Target: DUF3024 domain-containing protein from Lewinellaceae (possibly one domain of it): MDNIKEYLDQYVQSIRPPAEIRPNLDINYSIENHSVYINEVRPRDYGNLADYRSYPNVKFTYVKSRNIWKIYWMRADLKWHAYTPAKEVNTIEDAIKVYDADEYGCFKG

Starting antibody Fv, heavy chain then light chain, each numbered sequentially from its own first residue: VH: QVQLQQSGPELVKPGASVKISCKASGYIFTKYNLSWVKQRPGEGPEWIGRINPGKGISSSTGKFKDKATLTADKSSNTAYIHLSSLTSEDSAVYFCARMEYKSPFSYWGQGTTLTVSS VL: DIQMTQSPASLSASVGEAVTITCRLSENDTDYAAWYQQKQGKSPQLLVYRARPLAEGVPSRFSGSGSGTQFSLKINSLQPEDFGTYYCQHRSEFEITFGGGTKLEIK

No antibody described here was made or tested in a laboratory: the structures are computed, and every effect on binding is a prediction.

## Design 1: heavy R50K

Heavy Arg50 sits in CDR-H2, the heavy chain's second binding loop. In the starting design, which is the best design so far, its side chain hydrogen-bonds to the backbone of target Tyr104 and packs against target Tyr104 and Gly105. The substitution is Lys. Does the R50K variant outperform the best design so far at binding?

Prediction: No, it underperforms, and by a wide margin. The starting design stays in place. The modelled position of Lys50 is too uncertain to describe new contacts. Lys keeps the positive charge but offers fewer hydrogen-bonding groups than Arg, which may be part of the reason.

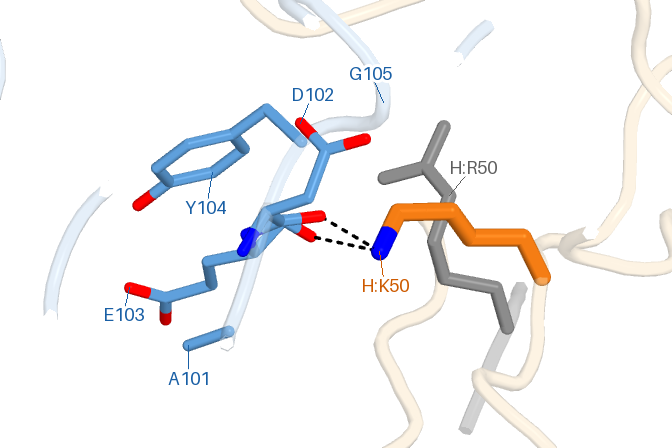
Close-up of heavy R50K, with the old side chain in gray, the new one in orange and target residues Ala101 to Gly105 in blue. In every panel, a dashed line is a polar contact in that particular model; the text counts only contacts that most of the models share.

## Design 2: heavy N33P with light R91S

Heavy Asn33, in CDR-H1, only comes near target Asp102. Light Arg91, in CDR-L3, uses its side chain to hydrogen-bond to the backbones of target Tyr104 and Gly105. Would the binder bind better or worse after N33P and R91S together?

Prediction: Worse, apparently, and far worse. Neither substitution is carried forward. No reliable placement emerges for either new residue. Ser is much shorter than Arg and uncharged, so it probably cannot replace Arg91's reach, but the pair does not show which substitution does the damage.

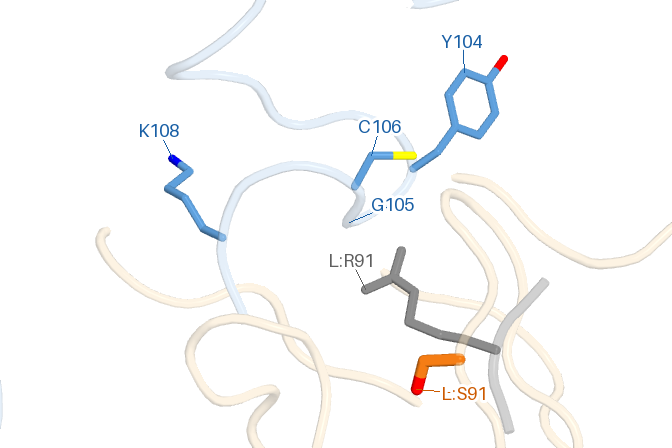
Close-up of light R91S, with the variant laid onto the earlier design's pose and target residues Tyr104, Gly105, Cys106 and Lys108 shown.

## Design 3: heavy R50W with light F94D

Heavy Arg50 has the same contacts with target Tyr104 and Gly105 as before. Light Phe94, in CDR-L3, packs against target Pro85 and Tyr104. I was wondering whether you might tell me if changing both, R50W and F94D, makes this binder a weaker binder of the target.

Prediction: Yes, a much weaker binder. The starting design remains the best design so far. The model gives no dependable contacts for Trp50 or Asp94. Asp brings a charge to a place where an aromatic ring was packing, a likely handicap, though the two effects cannot be separated.

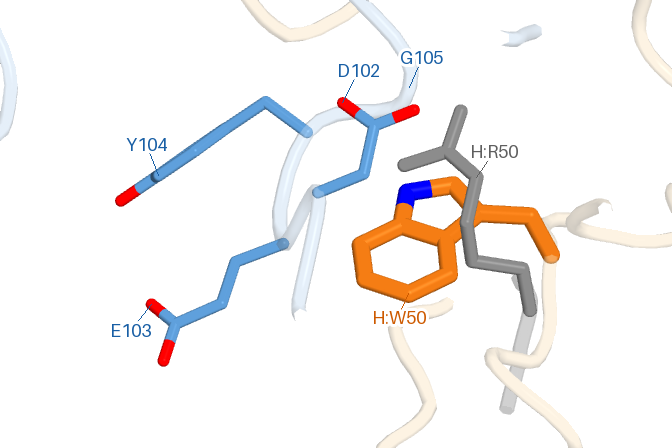
Close-up of heavy R50W, with target residues Asp102, Glu103, Tyr104 and Gly105 shown.

## Design 4: heavy M99R with light T30G

Heavy Met99, in CDR-H3, packs against target Gly109. Light Thr30, in CDR-L1, hydrogen-bonds to target Arg75 through its side chain. What happens to binding of the target when the binder carries M99R and T30G?

Prediction: Binding probably improves. Both substitutions are carried forward. Arg99 only approaches target Gly105 and Gly109, while light Gly30 forms a backbone-to-backbone hydrogen bond with target Asp77. Elsewhere, heavy Asn33 now packs against target Gly109, and the backbones of light Asp29 and Arg91 hydrogen-bond to target Arg75. Gly's lack of a side chain may allow the closer backbone approach, but neither substitution can be credited alone.

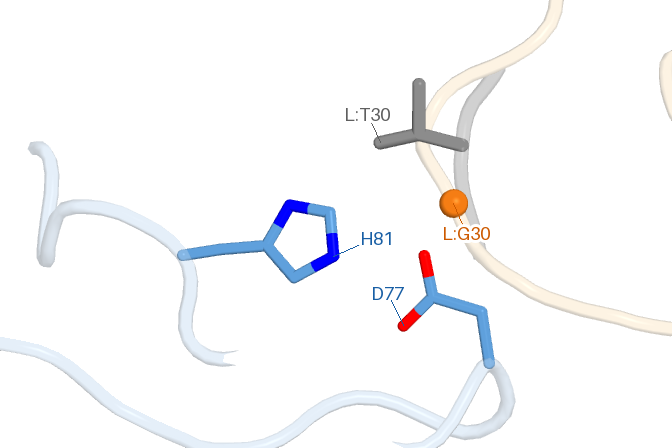
Close-up of light T30G, with the old binder laid onto the new pose and target residues Asp77 and His81 shown.

## Design 5: heavy N33H with heavy Y101K

In the best design so far, the side chain of heavy Asn33 hydrogen-bonds to the backbone of target Gly109 and packs there. Heavy Tyr101, in CDR-H3, packs against target Tyr55 and Pro56 and hydrogen-bonds to the backbone of Pro56. Would swapping the best design so far for the N33H and Y101K variant improve our hit against the target?

Prediction: Yes, an improvement. Both substitutions join M99R and T30G. His33 turns to target Asp102, bonding to its backbone, and packs on Asp102 and Gly105. Lys101 forms a salt bridge with target Glu40. That pairing of opposite charges may help, but the shared result does not isolate it.

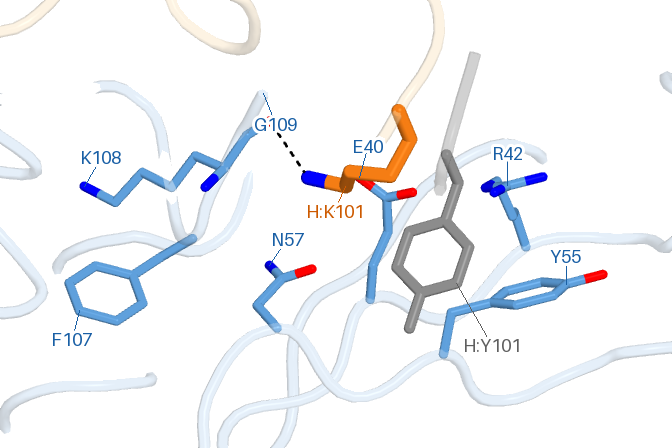
Close-up of heavy Y101K, with target residues Glu40, Arg42, Tyr55, Asn57, Phe107, Lys108 and Gly109 shown.

## Design 6: heavy R50I with light R91Y

Heavy Arg50 hydrogen-bonds to the backbone of target Tyr104 and packs on that residue. Light Arg91 packs against target Trp73 and Cys106, its backbone bonds to target Arg75, and its side chain bonds to the backbones of Tyr104 and Gly105. Can the R50I and R91Y variant out-bind the best design so far?

Prediction: No, it falls short. The best design so far is unchanged. Ile50 still packs on target Tyr104 but makes no hydrogen bond, and Tyr91 merely approaches target Arg75. Replacing two charged Arg side chains probably costs polar contacts that the new side chains do not restore; the share of each is unknown.

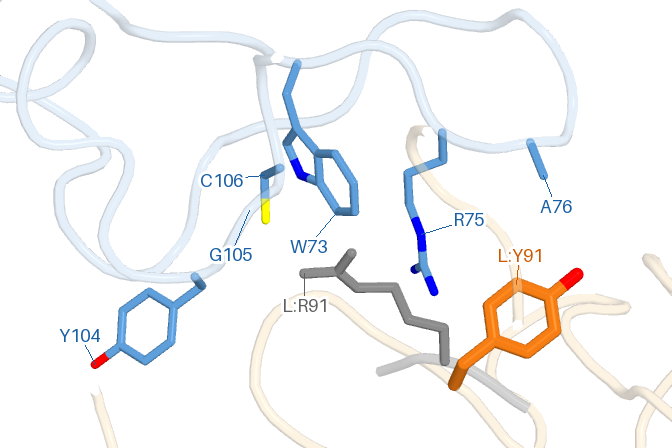
Close-up of light R91Y, with target residues Trp73, Arg75, Ala76, Tyr104, Gly105 and Cys106 shown.

## Design 7: light D31S with light F94S

Light Asp31, in CDR-L1, lies near target Arg75 and Ala76 without a firm contact. Light Phe94 packs against target Pro85 and Tyr104. Does the D31S and F94S variant outperform the best design so far at binding?

Prediction: No, it underperforms. Neither substitution is kept. Ser31 stays loosely near the same two residues, while Ser94 keeps its packing on target Tyr104 but loses Pro85. Ser is small and polar, so it probably covers this surface less well than Phe, although D31S may also contribute.

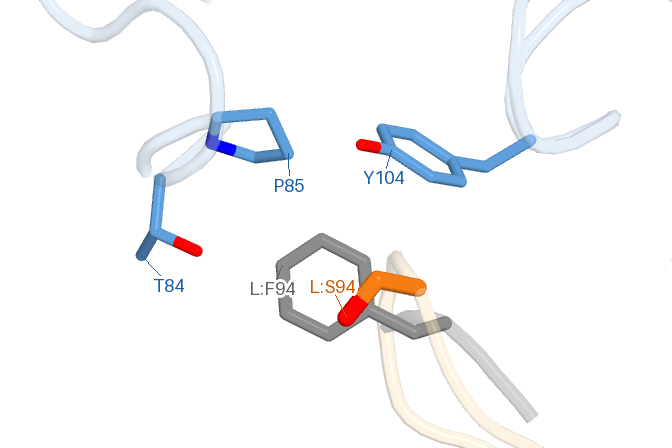
Close-up of light F94S, with target residues Thr84, Pro85 and Tyr104 shown.

## Design 8: light R91F

Light Arg91 is replaced alone here. It packs on target Trp73 and Cys106, bonds through its backbone to Arg75, and bonds through its side chain to the backbones of Tyr104 and Gly105. Would the binder bind better or worse after R91F?

Prediction: Neither, it should be similar. The best design so far keeps Arg91. Phe91 retains the packing on target Trp73 and Cys106 and the backbone bond to Arg75, but loses the side-chain hydrogen bonds. Light Phe94 now also packs on Trp73 and Cys106. Extra aromatic packing may offset the lost polar contacts.

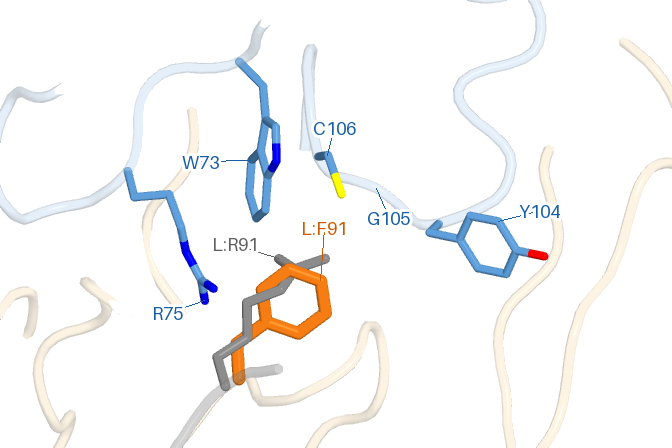
Close-up of light R91F, with target residues Trp73, Arg75, Tyr104, Gly105 and Cys106 shown.

## Design 9: heavy K31Y

Heavy Lys31, in CDR-H1, hovers near target Leu25, Glu40 and Lys108 without settling on any of them. I was wondering whether you might tell me if the K31Y change makes this binder a weaker binder of the target.

Prediction: Not weaker; stronger, in fact. K31Y is carried forward. Tyr31 packs against target Pro17 and Leu25, and its side chain hydrogen-bonds to the backbone of target Ile15. An aromatic ring probably suits these nonpolar neighbors better than a flexible charged chain.

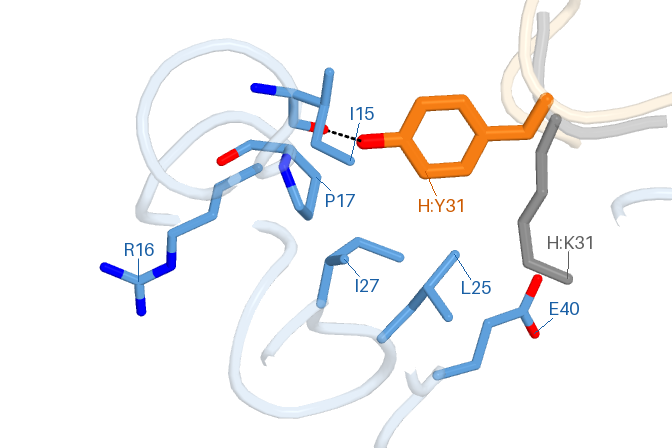
Close-up of heavy K31Y, with target residues Ile15, Arg16, Pro17, Leu25, Ile27 and Glu40 shown.

## Design 10: heavy R50W with heavy K102H

Heavy Arg50 still bonds to the backbone of target Tyr104 and packs on it. Heavy Lys102, in CDR-H3, passes close to target Pro56, Asn57, Met74, Cys106 and Phe107 without a firm contact. What happens to binding of the target when the binder carries R50W and K102H?

Prediction: Binding probably deteriorates, and severely. Neither substitution is kept. Trp50 packs on target Glu103, Tyr104 and Gly105, and His102 packs on Met74. The added packing evidently does not compensate in the model; loss of Arg50's charge and hydrogen bond is a plausible cause, but K102H is not excluded.

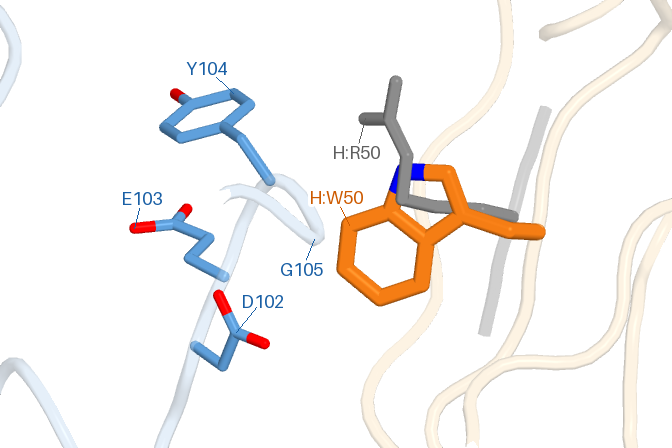
Close-up of heavy R50W in this second pairing, with target residues Asp102, Glu103, Tyr104 and Gly105 shown.

## Design 11: light G30D

Light Gly30 holds a backbone-to-backbone hydrogen bond with target Asp77. Would swapping the best design so far for the G30D variant improve our hit against the target?

Prediction: No, it's a lateral change. Gly30 stays. Asp30 gives up the bond to target Asp77 and packs against target His81 instead. One contact may simply stand in for the other.

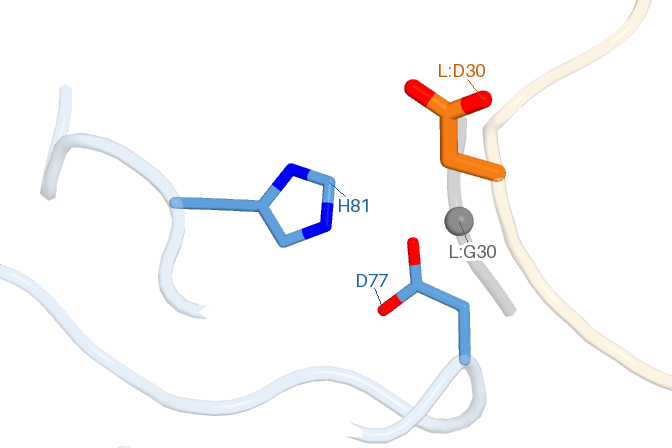
Close-up of light G30D, with target residues Asp77 and His81 shown.

## Design 12: heavy K55N

Heavy Lys55, in CDR-H2, packs against target Asp100 and forms a salt bridge with it. Can the K55N variant out-bind the best design so far?

Prediction: No, it falls short. Lys55 is retained. The side chain of Asn55 hydrogen-bonds to the backbones of target Asp100 and Ala101, but Asn is neutral and cannot form the salt bridge. Losing that charge pairing is the likely reason.

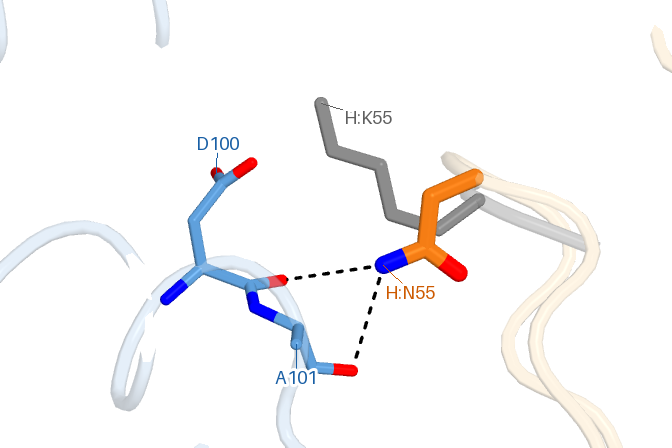
Close-up of heavy K55N, with target residues Asp100 and Ala101 shown.

## Design 13: heavy K101W

Heavy Lys101 packs on target Glu40 and Lys108, forms a salt bridge with Glu40 and hydrogen-bonds to the backbone of Lys108. Does the K101W variant outperform the best design so far at binding?

Prediction: No, they perform alike. Lys101 stays. Trp101 leaves the charged residues, packs on target Tyr55, Pro56 and Met74, and hydrogen-bonds to Asn57. Broad aromatic packing may make up for the missing salt bridge.

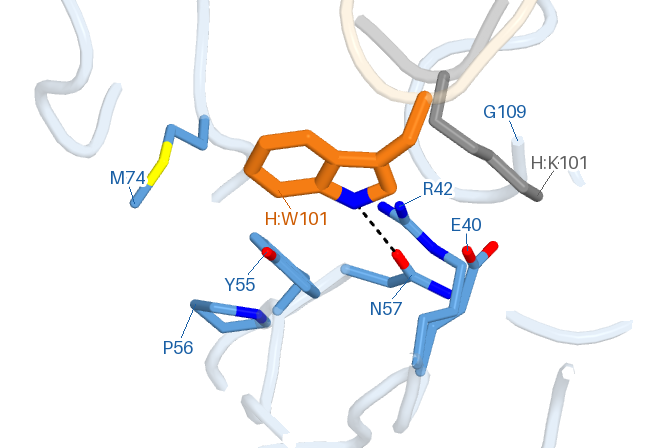
Close-up of heavy K101W, with target residues Glu40, Arg42, Tyr55, Pro56, Asn57, Met74 and Gly109 shown.

## Design 14: light R91Y

Light Arg91 now packs on target Trp73, with its backbone bonded to Arg75 and its side chain bonded to the backbones of Tyr104 and Gly105. This time Tyr replaces it with no companion. Would the binder bind better or worse after R91Y?

Prediction: Worse, apparently, and far worse. Arg91 stays. Tyr91 makes no steady contact with the target, and heavy Lys101 also loses its salt bridge with target Glu40. The loss of contacts fits the result, but they do not explain why Tyr fares so differently from the similarly shaped Phe, which was tried before K31Y was present.

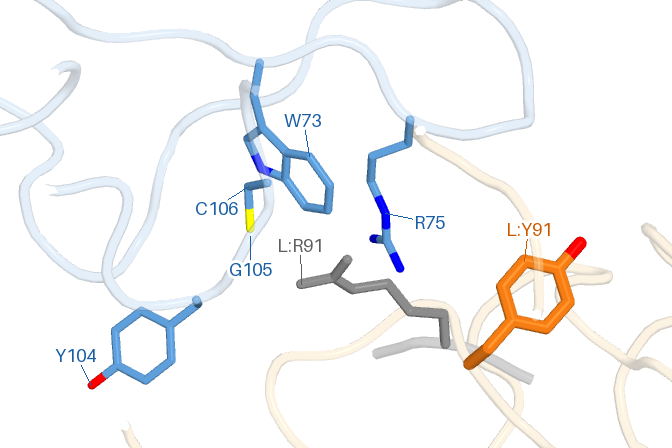
Close-up of light R91Y as a single substitution, with target residues Trp73, Arg75, Tyr104, Gly105 and Cys106 shown.

## Design 15: light G30R with light E93L

Light Gly30 has its backbone bond to target Asp77. Light Glu93, in CDR-L3, packs on target Trp73 and Thr84 and hydrogen-bonds to both, including the backbone of Thr84. I was wondering whether you might tell me if G30R and E93L together make this binder a weaker binder of the target.

Prediction: Not weaker, just equivalent. Neither substitution is carried forward. Arg30 packs on target His81, and Leu93 packs on Trp73, Pro85, Tyr104 and Cys106. Leu's nonpolar packing may balance the hydrogen bonds lost with Glu, though the pair hides any opposing effects.

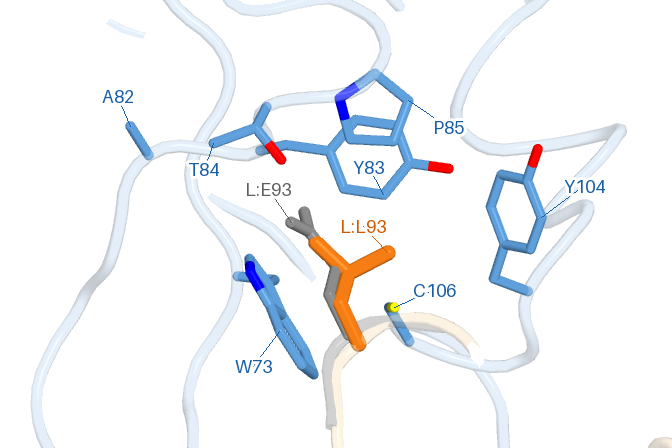
Close-up of light E93L, with target residues Trp73, Ala82, Tyr83, Thr84, Pro85, Tyr104 and Cys106 shown.

## Design 16: heavy Y32L with light R50Y

Heavy Tyr32, in CDR-H1, lies loosely near target Lys108 and Gly109. Light Arg50, in CDR-L2, packs on target Ala76. What happens to binding of the target when the binder carries Y32L and R50Y?

Prediction: Binding probably stays level. The best design so far is unchanged. Leu32 remains loosely near target Gly109, and light Tyr50 still packs on Ala76. With these local contacts largely preserved, a similar result is reasonable.

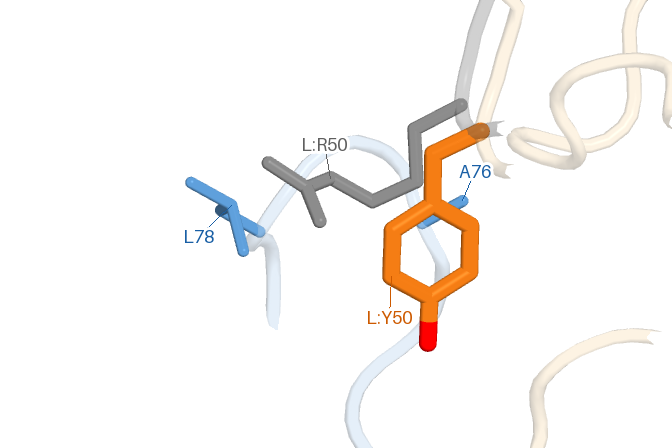
Close-up of light R50Y, with target residues Ala76 and Leu78 shown.

## Design 17: heavy R50K, revisited

Lys is tried again at heavy position 50, now alongside the substitutions carried forward. Arg50 hydrogen-bonds to the backbone of target Tyr104 and packs on it. Would swapping the best design so far for the R50K variant improve our hit against the target?

Prediction: No, a major setback. Arg50 stays. Lys50 still packs on target Tyr104, but its hydrogen bond shifts to the backbone of Glu103. Positive charge alone therefore seems insufficient; Arg's larger, flatter charged group probably fits this site better.

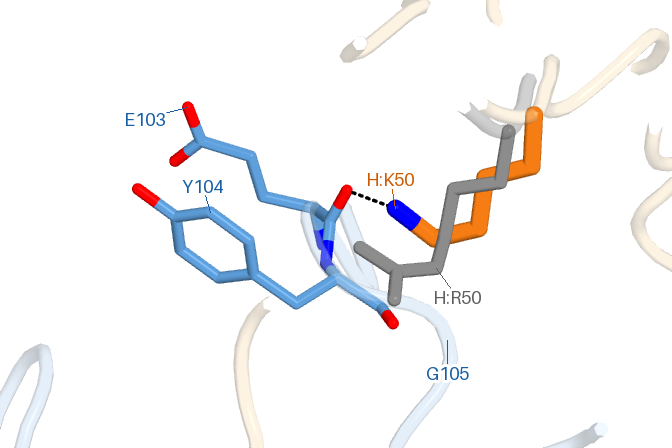
Close-up of heavy R50K in the later design, with target residues Glu103, Tyr104 and Gly105 shown.

## Design 18: heavy I28Y

Heavy Ile28, in CDR-H1, packs against target Ile21. Can the I28Y variant out-bind the best design so far?

Prediction: Yes, it can. I28Y is carried forward. Tyr28 packs on target Pro17, Pro18 and Ile21. Neighboring heavy Tyr31 shifts from Ile15 and Pro17 to hydrogen bonds with Glu40 and Asn57. The larger aromatic side chain probably covers more of this nonpolar patch.

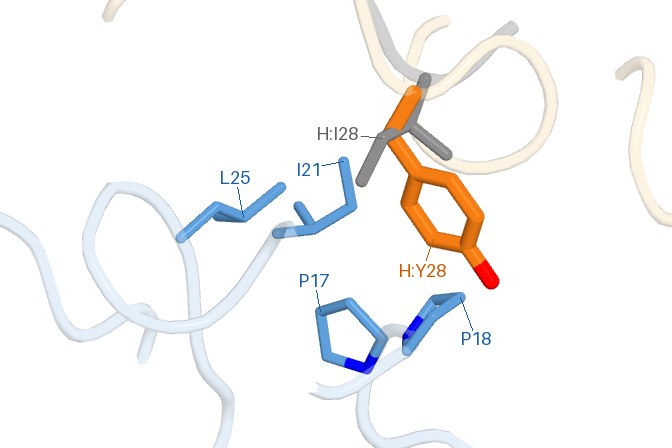
Close-up of heavy I28Y, with target residues Pro17, Pro18, Ile21 and Leu25 shown.

## The overall best and what this target wants

The overall best is the last design, predicted to bind far better than the start. It carries heavy I28Y, K31Y, N33H, M99R and Y101K, plus light T30G: VH: QVQLQQSGPELVKPGASVKISCKASGYYFTYYHLSWVKQRPGEGPEWIGRINPGKGISSSTGKFKDKATLTADKSSNTAYIHLSSLTSEDSAVYFCARREKKSPFSYWGQGTTLTVSS VL: DIQMTQSPASLSASVGEAVTITCRLSENDGDYAAWYQQKQGKSPQLLVYRARPLAEGVPSRFSGSGSGTQFSLKINSLQPEDFGTYYCQHRSEFEITFGGGTKLEIK

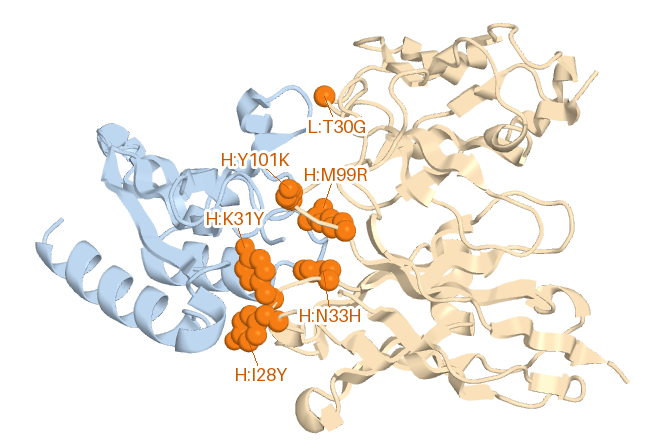
The whole final complex, with the target in pale blue, the binder in pale orange and the side chains that differ from the start as orange spheres.

The predictions favor keeping Arg at heavy position 50, facing target Tyr104. Lys fails there twice on its own, and Trp and Ile also lose, though always with a partner substitution. Heavy position 55 favors a positive charge opposite target Asp100; neutral Asn is weaker.

Heavy positions 28 and 31 favor Tyr, which can pack on the target's nonpolar patch around Pro17, Ile21 and Leu25, while Tyr31 can also reach polar Glu40 and Asn57. His33 and Lys101 arrive together in an improved design, so their separate value is uncertain. Trp matches Lys at 101, so a salt bridge is not the only workable choice there.

On the light chain, Arg91 is a sound choice beside target Trp73, Arg75, Tyr104 and Gly105. Phe is predicted to match it in an earlier design, but Tyr should be avoided, and Ser is doubtful because it was tested only in a losing pair. Position 94 appears to favor aromatic Phe against target Pro85 and Tyr104; Asp and Ser both lose, but each has a partner.

Other places look more forgiving. Light position 30 accepts Gly or Asp, and Arg in a pair. Leu at light position 93, Leu at heavy 32 and Tyr at light 50 also hold level within pairs. The main thing to avoid is trading a well-placed Arg or Lys for a side chain that merely fills space or keeps only part of its chemistry.